Mutations in an antibody Fv directed at a DUF4844 domain-containing protein

The target was a DUF4844 domain-containing protein with the sequence: MKSLFTLMFIAVMTTVCAQEQSTMKVNPDARQKLSQFIQQSKFDGEPNTSFNGLSNPKLKPQLNALLNLAAKDFLATVSMHPTEKKFQDNIKKGLDRFNTYADELDTEDKERICHYFEELMDCVGLQSSNGLLNKWI

The starting antibody Fv had the sequences: VH: QVKLVESGGGVVQPGRSLRLSCEASGFTIGFYGSHWVRQAPGKGLEWVAVIRLSGSNKYYADSVKGRFTISRDNSKNTVFMQMDSLRAEDTAVYYCHRGRPDILTGKNYWGQGTLVTVSS VL: DIQMTQSPSTLSASVGDRVTITCRASQSIYLALAWYQQKAGKAPKLLIYKGFKLESGVPSRFSGSGSETDFTLTISSLQPDDVATYYCQQHVNYKLTFGQGTKVEIK

Co-folded model of the target and the binder:
């Protein structure tokens, strides 16, 4: 009984370790780009785009802070053995923070939020959110 | 009104080069990812390349890696594809396509295409 | 890469018939599937996105269903205007892939 659980536990641990051993190649300028993202004014209306500013402009400081917190999560991952999975976990956690505001976000707001996460992905060279953006929107 | 217009197609011999252009109007090209998708005569759609929002992140189909280069000039609101070492199998209509693979919400635009014919 | 297997390759039906086209992904793509209609000499036109959501201006006889790996496009009552080739496309990552296409014809 204990030998079977020990063998199964070792097998699971080995599989998890193998899956998480791959370090992702991060863009050399990722930290600079993430810092610039944090300093950038967000949720302004953008000419020649679908985004004319937030449907509720009073939320701008709160939503800006949530994006900057996501960028700080990315910065931490860049410093601590980055993997695609860790960045995707950062995306999920970051998107979950916006769920508190779900009733105050229209489709254009949600599209812009997802687009900011694509900007974060480009900062580090993450090729895919593994469907997280499309699932959330 | 959002519009994508491709140009630069033509008839060329194998081994030669062409440069395709895709000019956007009604939106800022660098705000979105831009794709090239091609369709050989009588065949299905084949993705060829993408340039991401940042412009430095570019990805290619294996069939064109090392021969095709996607680029963007934000001041001209235009995406380009330099096609070198052209082969007969590159004969296709080439579409410029604005899509968001992670957040496809119906704002999905295609140009009318430009024909590239590679023949002896 | 994510491979998209679409069937049938050709479908012939009468006006008013219910038509189904299937698409299978080689791995889970969640709901990240689009359906396109392409008429001869024209660019593809988006019909369905997010697996089931109808694009604005698309007739309600078109519907999409499925998730993960198995998806279906349905035309509830085929019309002459629906003669076209239909493609599925995954959009879970930036390296897009398409199904091989289904040509729909009227008998």
């Amino acid at each position: 009984m204990k030998s079977l659980f020990t063998l199964m536990f070792i097998a699971v641990m080995t599989t998890v370790c193998a899956q998480e051993q791959s370090t992702m190649k991060v863009n050399p300028d990722a930290r600079q780009k993430l810092s610039q993202f944090i300093q950038q004014s967000k949720f302004d209306g953008e000419p020649n785009t679908s985004f004319n500013g937030l449907s509720n402009p009073k939320l701008k400081p709160q939503l800006n802070a949530l994006l900057n917190l996501a960028a700080k999560d990315f910065l931490a991952t860049v410093s601590m053995h980055p993997t695609e999975k860790k960045f995707q976990d950062n995306i999920k956690k970051g998107l979950d923070r916006f769920n508190t505001y779900a009733d105050e976000l229209d489709t254009e707001d949600k599209e812009r939020i997802c687009h900011y996460f694509e900007e974060l992905m480009d900062c580090v060279g993450l090729q895919s959110s593994n469907g997280l953006l499309n699932k959330w929107i | 009104q959002v519009k994508l217009v491709e140009s630069g197609g033509g008839v060329v011999q194998p081994g030669r080069s062409l440069r395709l252009s895709c000019e956007a109007s009604g939106f800022t090209i660098g705000f979105y990812g831009s794709h090239w998708v091609r369709q050989a005569p009588g065949k299905g759609l084949e993705w060829v390349a993408v340039i991401r929002l940042s412009g430095s992140n570019k990805y290619y189909a294996d069939s064109v890696k090392g021969r095709f280069t996607i680029s963007r000039d934000n001041s001209k609101n235009t995406v380009f594809m330099q096609m070198d070492s052209l082969r007969a199998e590159d004969t296709a209509v080439y579409y410029c396509h604005r899509g968001r693979p992670d957040i496809l919400t119906g704002k999905n635009y295609w140009g009318q295409g430009t024909l590239v014919t590679v023949s002896s | 890469d994510i491979q998209m297997t679409q069937s049938p390759s050709t479908l012939s039906a009468s006006v008013g018939d219910r038509v189904t086209i299937t698409c299978r992904a080689s791995q889970s793509i969640y709901l990240a599937l689009a359906w396109y209609q392409q008429k001869a000499g024209k660019a593809p036109k988006l019909l369905i996105y997010k697996g089931f959501k109808l694009e604005s201006g698309v007739p309600s006889r078109f519907s999409g269903s499925g998730s993960e790996t198995d998806f279906t496009l349905t035309i509830s009552s085929l019309q002459p205007d629906d003669v076209a080739t239909y493609y599925c496309q995954q959009h879970v990552n930036y390296k897009l892939t398409f199904g091989q296409g289904t040509k729909v014809e009227i008998k």

Residues are numbered sequentially along each chain, not by an antibody scheme; binder residues are marked VH or VL, and unmarked residues belong to the target. All structures and all gains or losses in binding were computational predictions, and none was checked by experiment.

The site comprised a helical face from E111 to D122, the stretch from Q127 to I137, and a loop around E46 to S50. In the starting model, VH F31 lay against E46, T49, R112 and H115, VH R52 formed a salt bridge with D122, and VH I103 met the nonpolar side chains of C114, L133 and I137. The VL loops ran along Q127 to I137.

The first mutant combined VH Y32→R in CDR-H1 with VL V92→Y in CDR-L3. Predicted binding was far weaker, and the starting design was retained. VH Y32 had only grazed T49, S50 and H115, while the backbone of VL V92 had hydrogen-bonded to S128. The mutant could not be placed reliably on the target, so the effects of the new charge and the larger ring could not be separated.

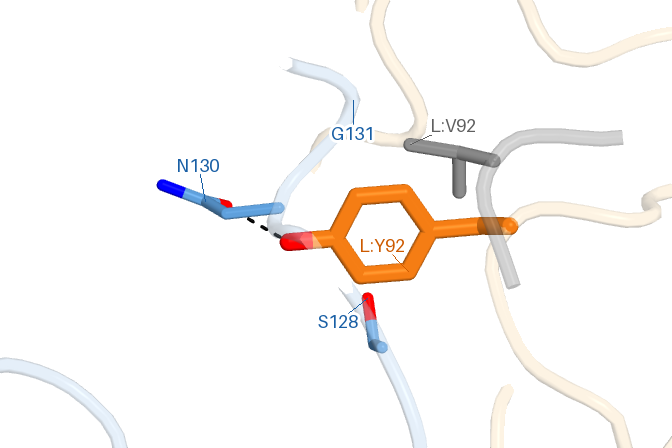
VL V92→Y near S128, N130 and G131, with the old side chain in gray, the new one in orange and target residues in blue. These views use one predicted model apiece and draw its polar contacts as dashes; some don't hold up in repeat predictions, and the text doesn't count them.

VL V92→L, made alone, increased predicted affinity and became the best design so far. Leucine kept the backbone hydrogen bond to S128 and also reached N130, suggesting that a slightly longer aliphatic side chain fitted this loop better. Elsewhere, VH D102 gained packing and a hydrogen bond with S129, and VL Y30 lost contact with G131.

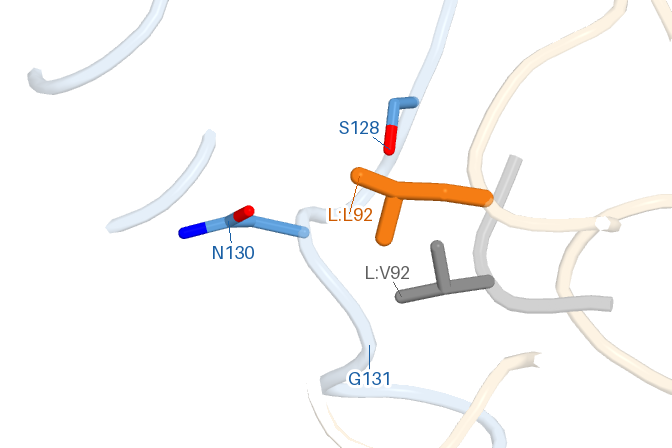
VL V92→L beside target residues S128, N130 and G131.

The next mutant carried VH L53→K, VH I103→T and VL Y94→T. It produced a large predicted loss and was discarded. VH L53 in CDR-H2 had rested against H115, E118 and E119, VH I103 in CDR-H3 against C114, E118 and L133, and VL Y94 in CDR-L3 against Q127. Shrinking these side chains or making them more polar may have removed too much packing at once, but there was no dependable model of the complex to show this.

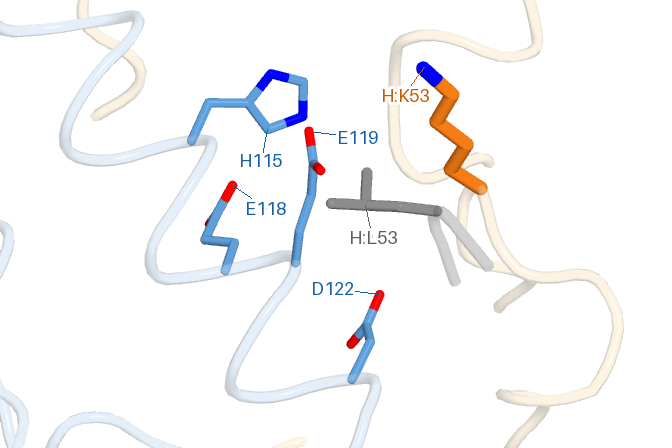
VH L53→K, superimposed on the earlier design's pose, with H115, E118, E119 and D122.

With VH I103→F and VL L31→I, predicted binding was stronger, and both mutations were carried forward. The phenylalanine retained the contacts with C114, E118 and L133 and extended to H115, N134 and I137, spanning the two helical parts of the site. VL residue 31 in CDR-L1 made no persistent contact in either form, and neighbouring VL Y30 lost its hold on N130. The broader packing of the ring was the likelier source of the gain, although it was not tested alone.

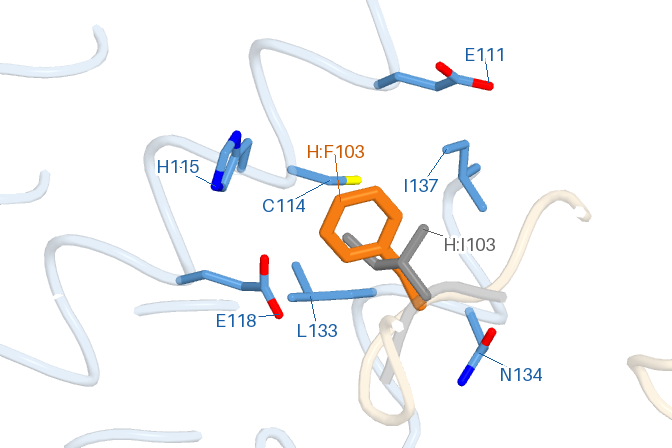
VH I103→F among target residues E111, C114, H115, E118, L133, N134 and I137.

VH L53→G sharply decreased predicted affinity and was not kept. The leucine had lain against H115 and E118, whereas the mutant had no well-defined position on the target. Glycine removes the side chain entirely and frees the backbone, so a loosened CDR-H2 was one possible explanation.

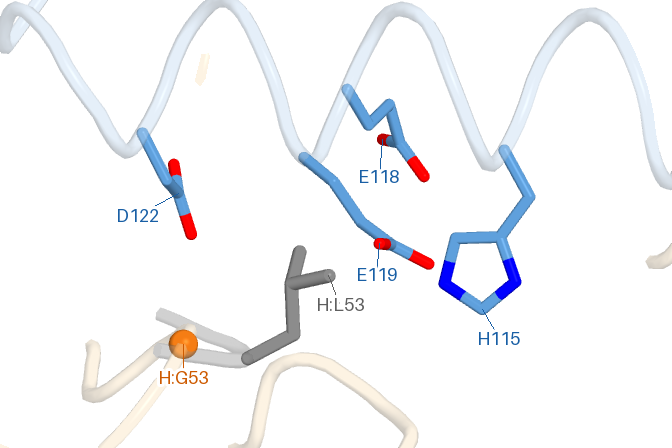
VH L53→G, overlaid on the earlier design's pose, with H115, E118, E119 and D122.

VH P101→Q and VH F103→W, both in CDR-H3, left predicted binding about the same, and the best design so far stood. The proline had only brushed N134, and glutamine found no lasting partner. Tryptophan covered much the same surface as phenylalanine, adding E111 and giving up N134. Backbone hydrogen bonds appeared between VH T28 and N48 and between VL Y94 and Q127, while VH T105 lost contact with I137. The larger ring therefore seemed to be accommodated, without a net benefit in this pairing.

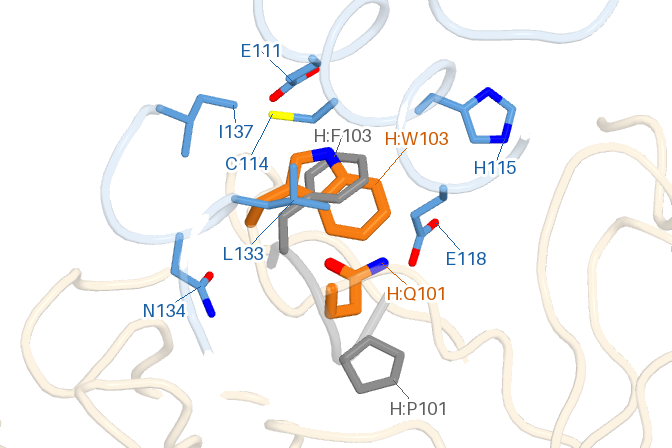
VH F103→W and VH P101→Q with E111, C114, H115, E118, L133, N134 and I137.

VL K53→S in CDR-L2 together with VL K95→P in CDR-L3 gave a predicted gain, and this mutant became the best design so far. Neither position engaged the target consistently before or after. VL N93 gained a hydrogen bond to S128 and VH N57 settled against D122, but VH D102 left S129 and came close to the like-charged E118, and VH L104 lost its backbone hydrogen bond to N134. These mixed changes did not explain the result. An indirect effect, such as proline stiffening CDR-L3, was possible.

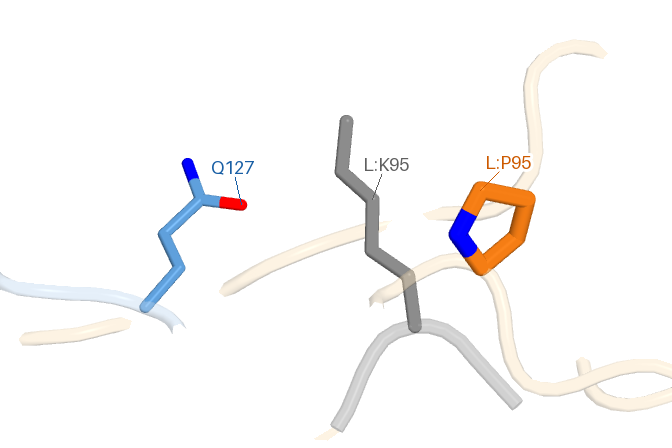
VL K95→P shown with target residue Q127.

VH S34→T, VH R100→H and VL N93→R were then introduced together. Predicted affinity increased, and all three were retained. In CDR-H3, VH R100 had contacted H115 and formed a salt bridge with E118; histidine lay against both and hydrogen-bonded to E118. VH residue 34 in CDR-H1 still had no regular contact, and VL R93 merely skimmed S128, to which the asparagine had hydrogen-bonded. VH D102 gained packing against E118, and VH L104 recovered its backbone bond to N134. A closer fit of CDR-H3 may have outweighed the lost salt bridge, but no single mutation could be credited.

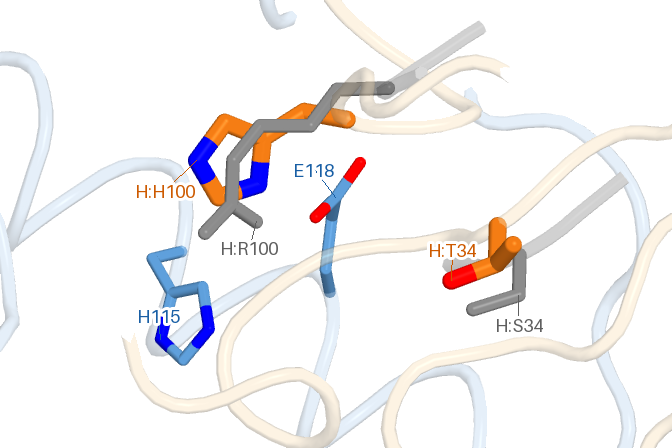
VH R100→H and VH S34→T with target residues H115 and E118.

VH F31→S in CDR-H1 weakened predicted binding and was set aside. Serine preserved the backbone hydrogen bond to H115 but lost the ring's packing against E46, T49, R112 and H115. Because no other residue was changed, the result suggested that the ring was valuable for filling the space between the target's loop and helix.

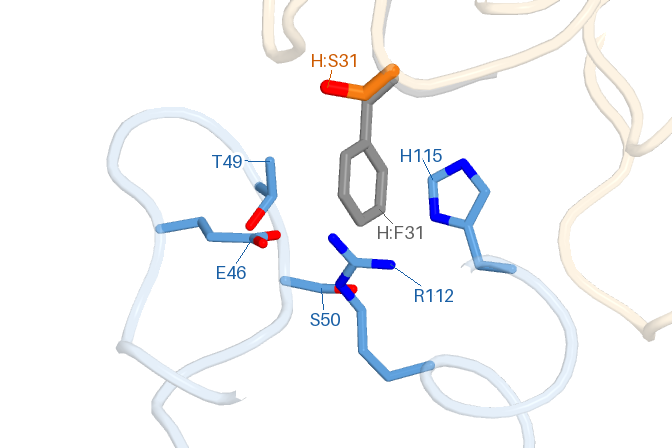
VH F31→S beside E46, T49, S50, R112 and H115.

After VH L53→S, predicted affinity was essentially unchanged, and leucine was kept. Serine exchanged packing against H115 and E118 for a hydrogen bond to H115. VH T28 and VH N57 gained hydrogen bonds to the backbones of P47 and D122, respectively, while those from VH S54 to D122 and VH H100 to E118 were lost. Polar contacts apparently could substitute for leucine's packing, which implied that the earlier glycine result reflected more than lost hydrophobic bulk.

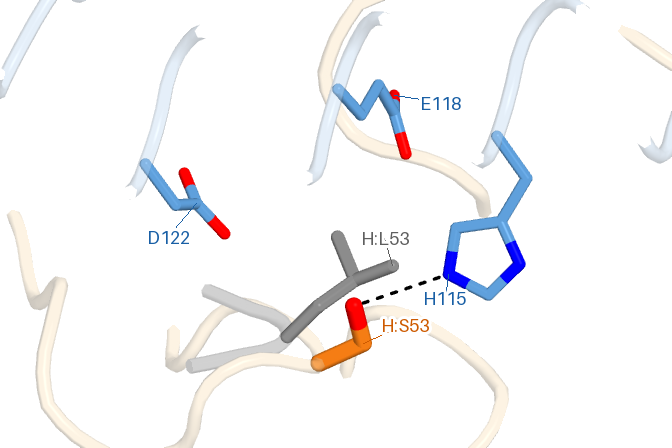
VH L53→S near target residues H115, E118 and D122.

A mutant bearing VH F103→Y, VL A32→T and VL K50→L showed a large predicted loss and was dropped. Tyrosine still met C114, E118 and L133, and gained H115, but no longer reached I137. VL residue 50 in CDR-L2 also left I137, moving to N134, and VL residue 32 in CDR-L1 lost its faint contact with N134. Farther away, VH T28 lost its backbone bond to N48 and VH F31 parted from T49. Uncovering I137 or placing a hydroxyl in a largely nonpolar patch could have been costly, though the mutations were not tested separately.

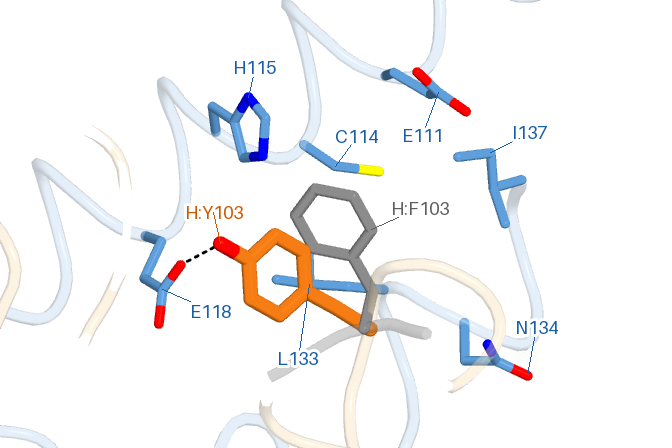
VH F103→Y among E111, C114, H115, E118, L133, N134 and I137.

VL L92→S decreased predicted affinity, so the best design so far was unchanged. The backbone hydrogen bond to S128 survived, but the contact with N130 did not. Valine had also lacked that contact, supporting the inference that leucine's advantage lay in reaching N130.

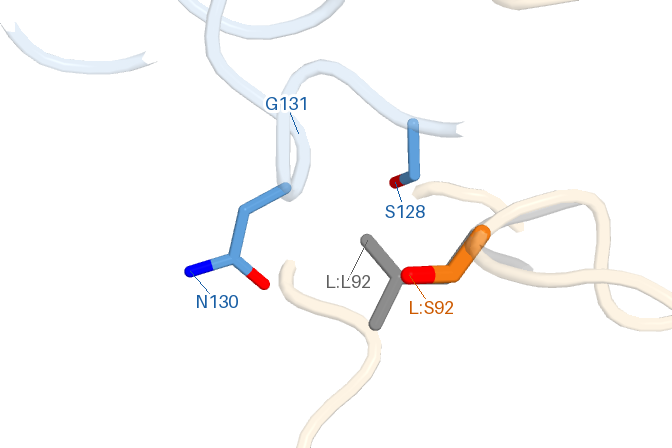
VL L92→S next to S128, N130 and G131.

VH F31→S was also paired with VH P101→A. Predicted binding was weaker, and neither mutation was adopted. In place of the ring's packing and the backbone bond to H115, serine had only a marginal contact with T49. Alanine scarcely reached E118, against which the proline had rested. New hydrogen bonds from VH N57 to N27 and the D122 backbone, and contact between VH F103 and N134, evidently did not compensate.

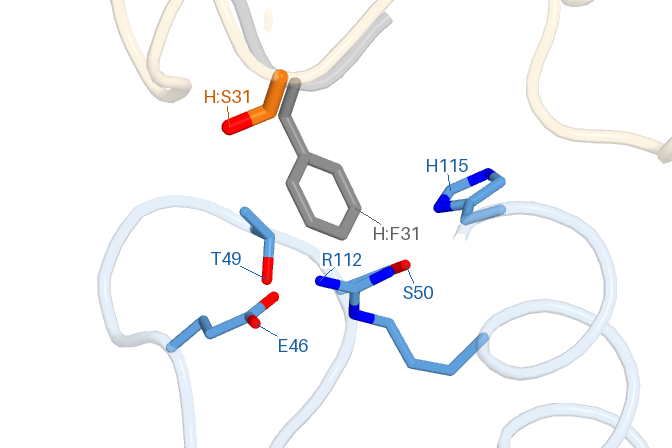
VH F31→S with target residues E46, T49, S50, R112 and H115.

Combining VH F31→L with VH S54→H led to a predicted loss, and the pair was not retained. Leucine kept the backbone bond to H115 but, like serine, did not reproduce the ring's packing. In CDR-H2, histidine maintained the contacts with D122 and added C123. VH N57 gained hydrogen bonds and VL K50 reached N134, whereas bonds from VH T28 to N48, VH S56 to K33 and VH D102 to E118 disappeared. Hydrophobicity alone seemed insufficient at VH position 31, although the histidine may have shared in the loss.

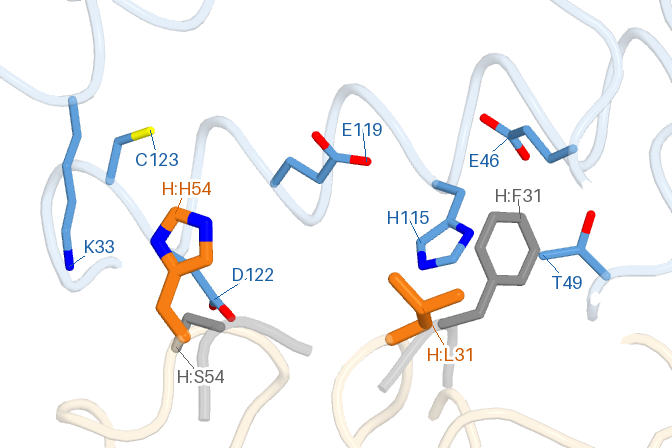
VH F31→L and VH S54→H with K33, E46, T49, H115, E119, D122 and C123.

The best design overall carried VH S34→T, VH R100→H and VH I103→F, with VL L31→I, VL K53→S, VL V92→L, VL N93→R and VL K95→P. Its predicted binding was far stronger than that of the starting design, and its interface was modelled with confidence.

Its sequences were: VH: QVKLVESGGGVVQPGRSLRLSCEASGFTIGFYGTHWVRQAPGKGLEWVAVIRLSGSNKYYADSVKGRFTISRDNSKNTVFMQMDSLRAEDTAVYYCHRGHPDFLTGKNYWGQGTLVTVSS VL: DIQMTQSPSTLSASVGDRVTITCRASQSIYIALAWYQQKAGKAPKLLIYKGFSLESGVPSRFSGSGSETDFTLTISSLQPDDVATYYCQQHLRYPLTFGQGTKVEIK

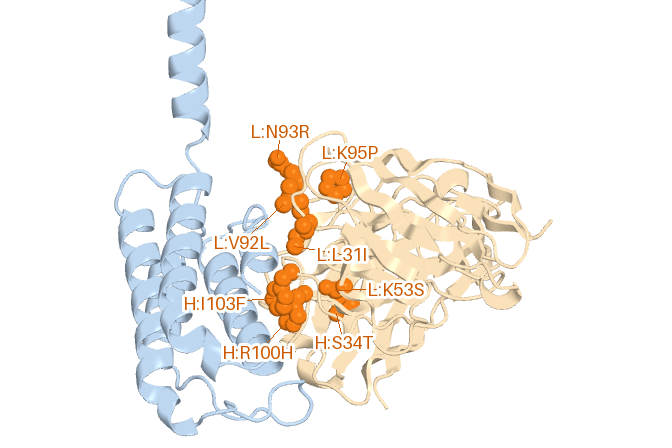
The final complex, with the target in pale blue, the binder in pale orange and side chains that differ from the start as orange spheres.

Overall, the predictions favored side chains that covered this target's surface closely. They favored phenylalanine at VH 31, bridging E46 and T49 to R112 and H115; a largely nonpolar aromatic ring at VH 103, over C114, E118, L133 and I137; and leucine at VL 92, reaching N130. Tryptophan appeared tolerable at VH 103, and either leucine or serine served at VH 53. Around these positions, the preferred model retained the salt bridge from VH R52 to D122 and set VH H100, VH P101 and VH D102 against E118, although their separate contributions were not established.

The predictions disfavored serine at VH 31 or VL 92 and, most strongly among single mutations, glycine at VH 53. Leucine at VH 31, arginine at VH 32, lysine at VH 53, threonine or tyrosine at VH 103, leucine at VL 50 and tyrosine at VL 92 also warranted caution, but their predicted losses were seen only in combination with other mutations.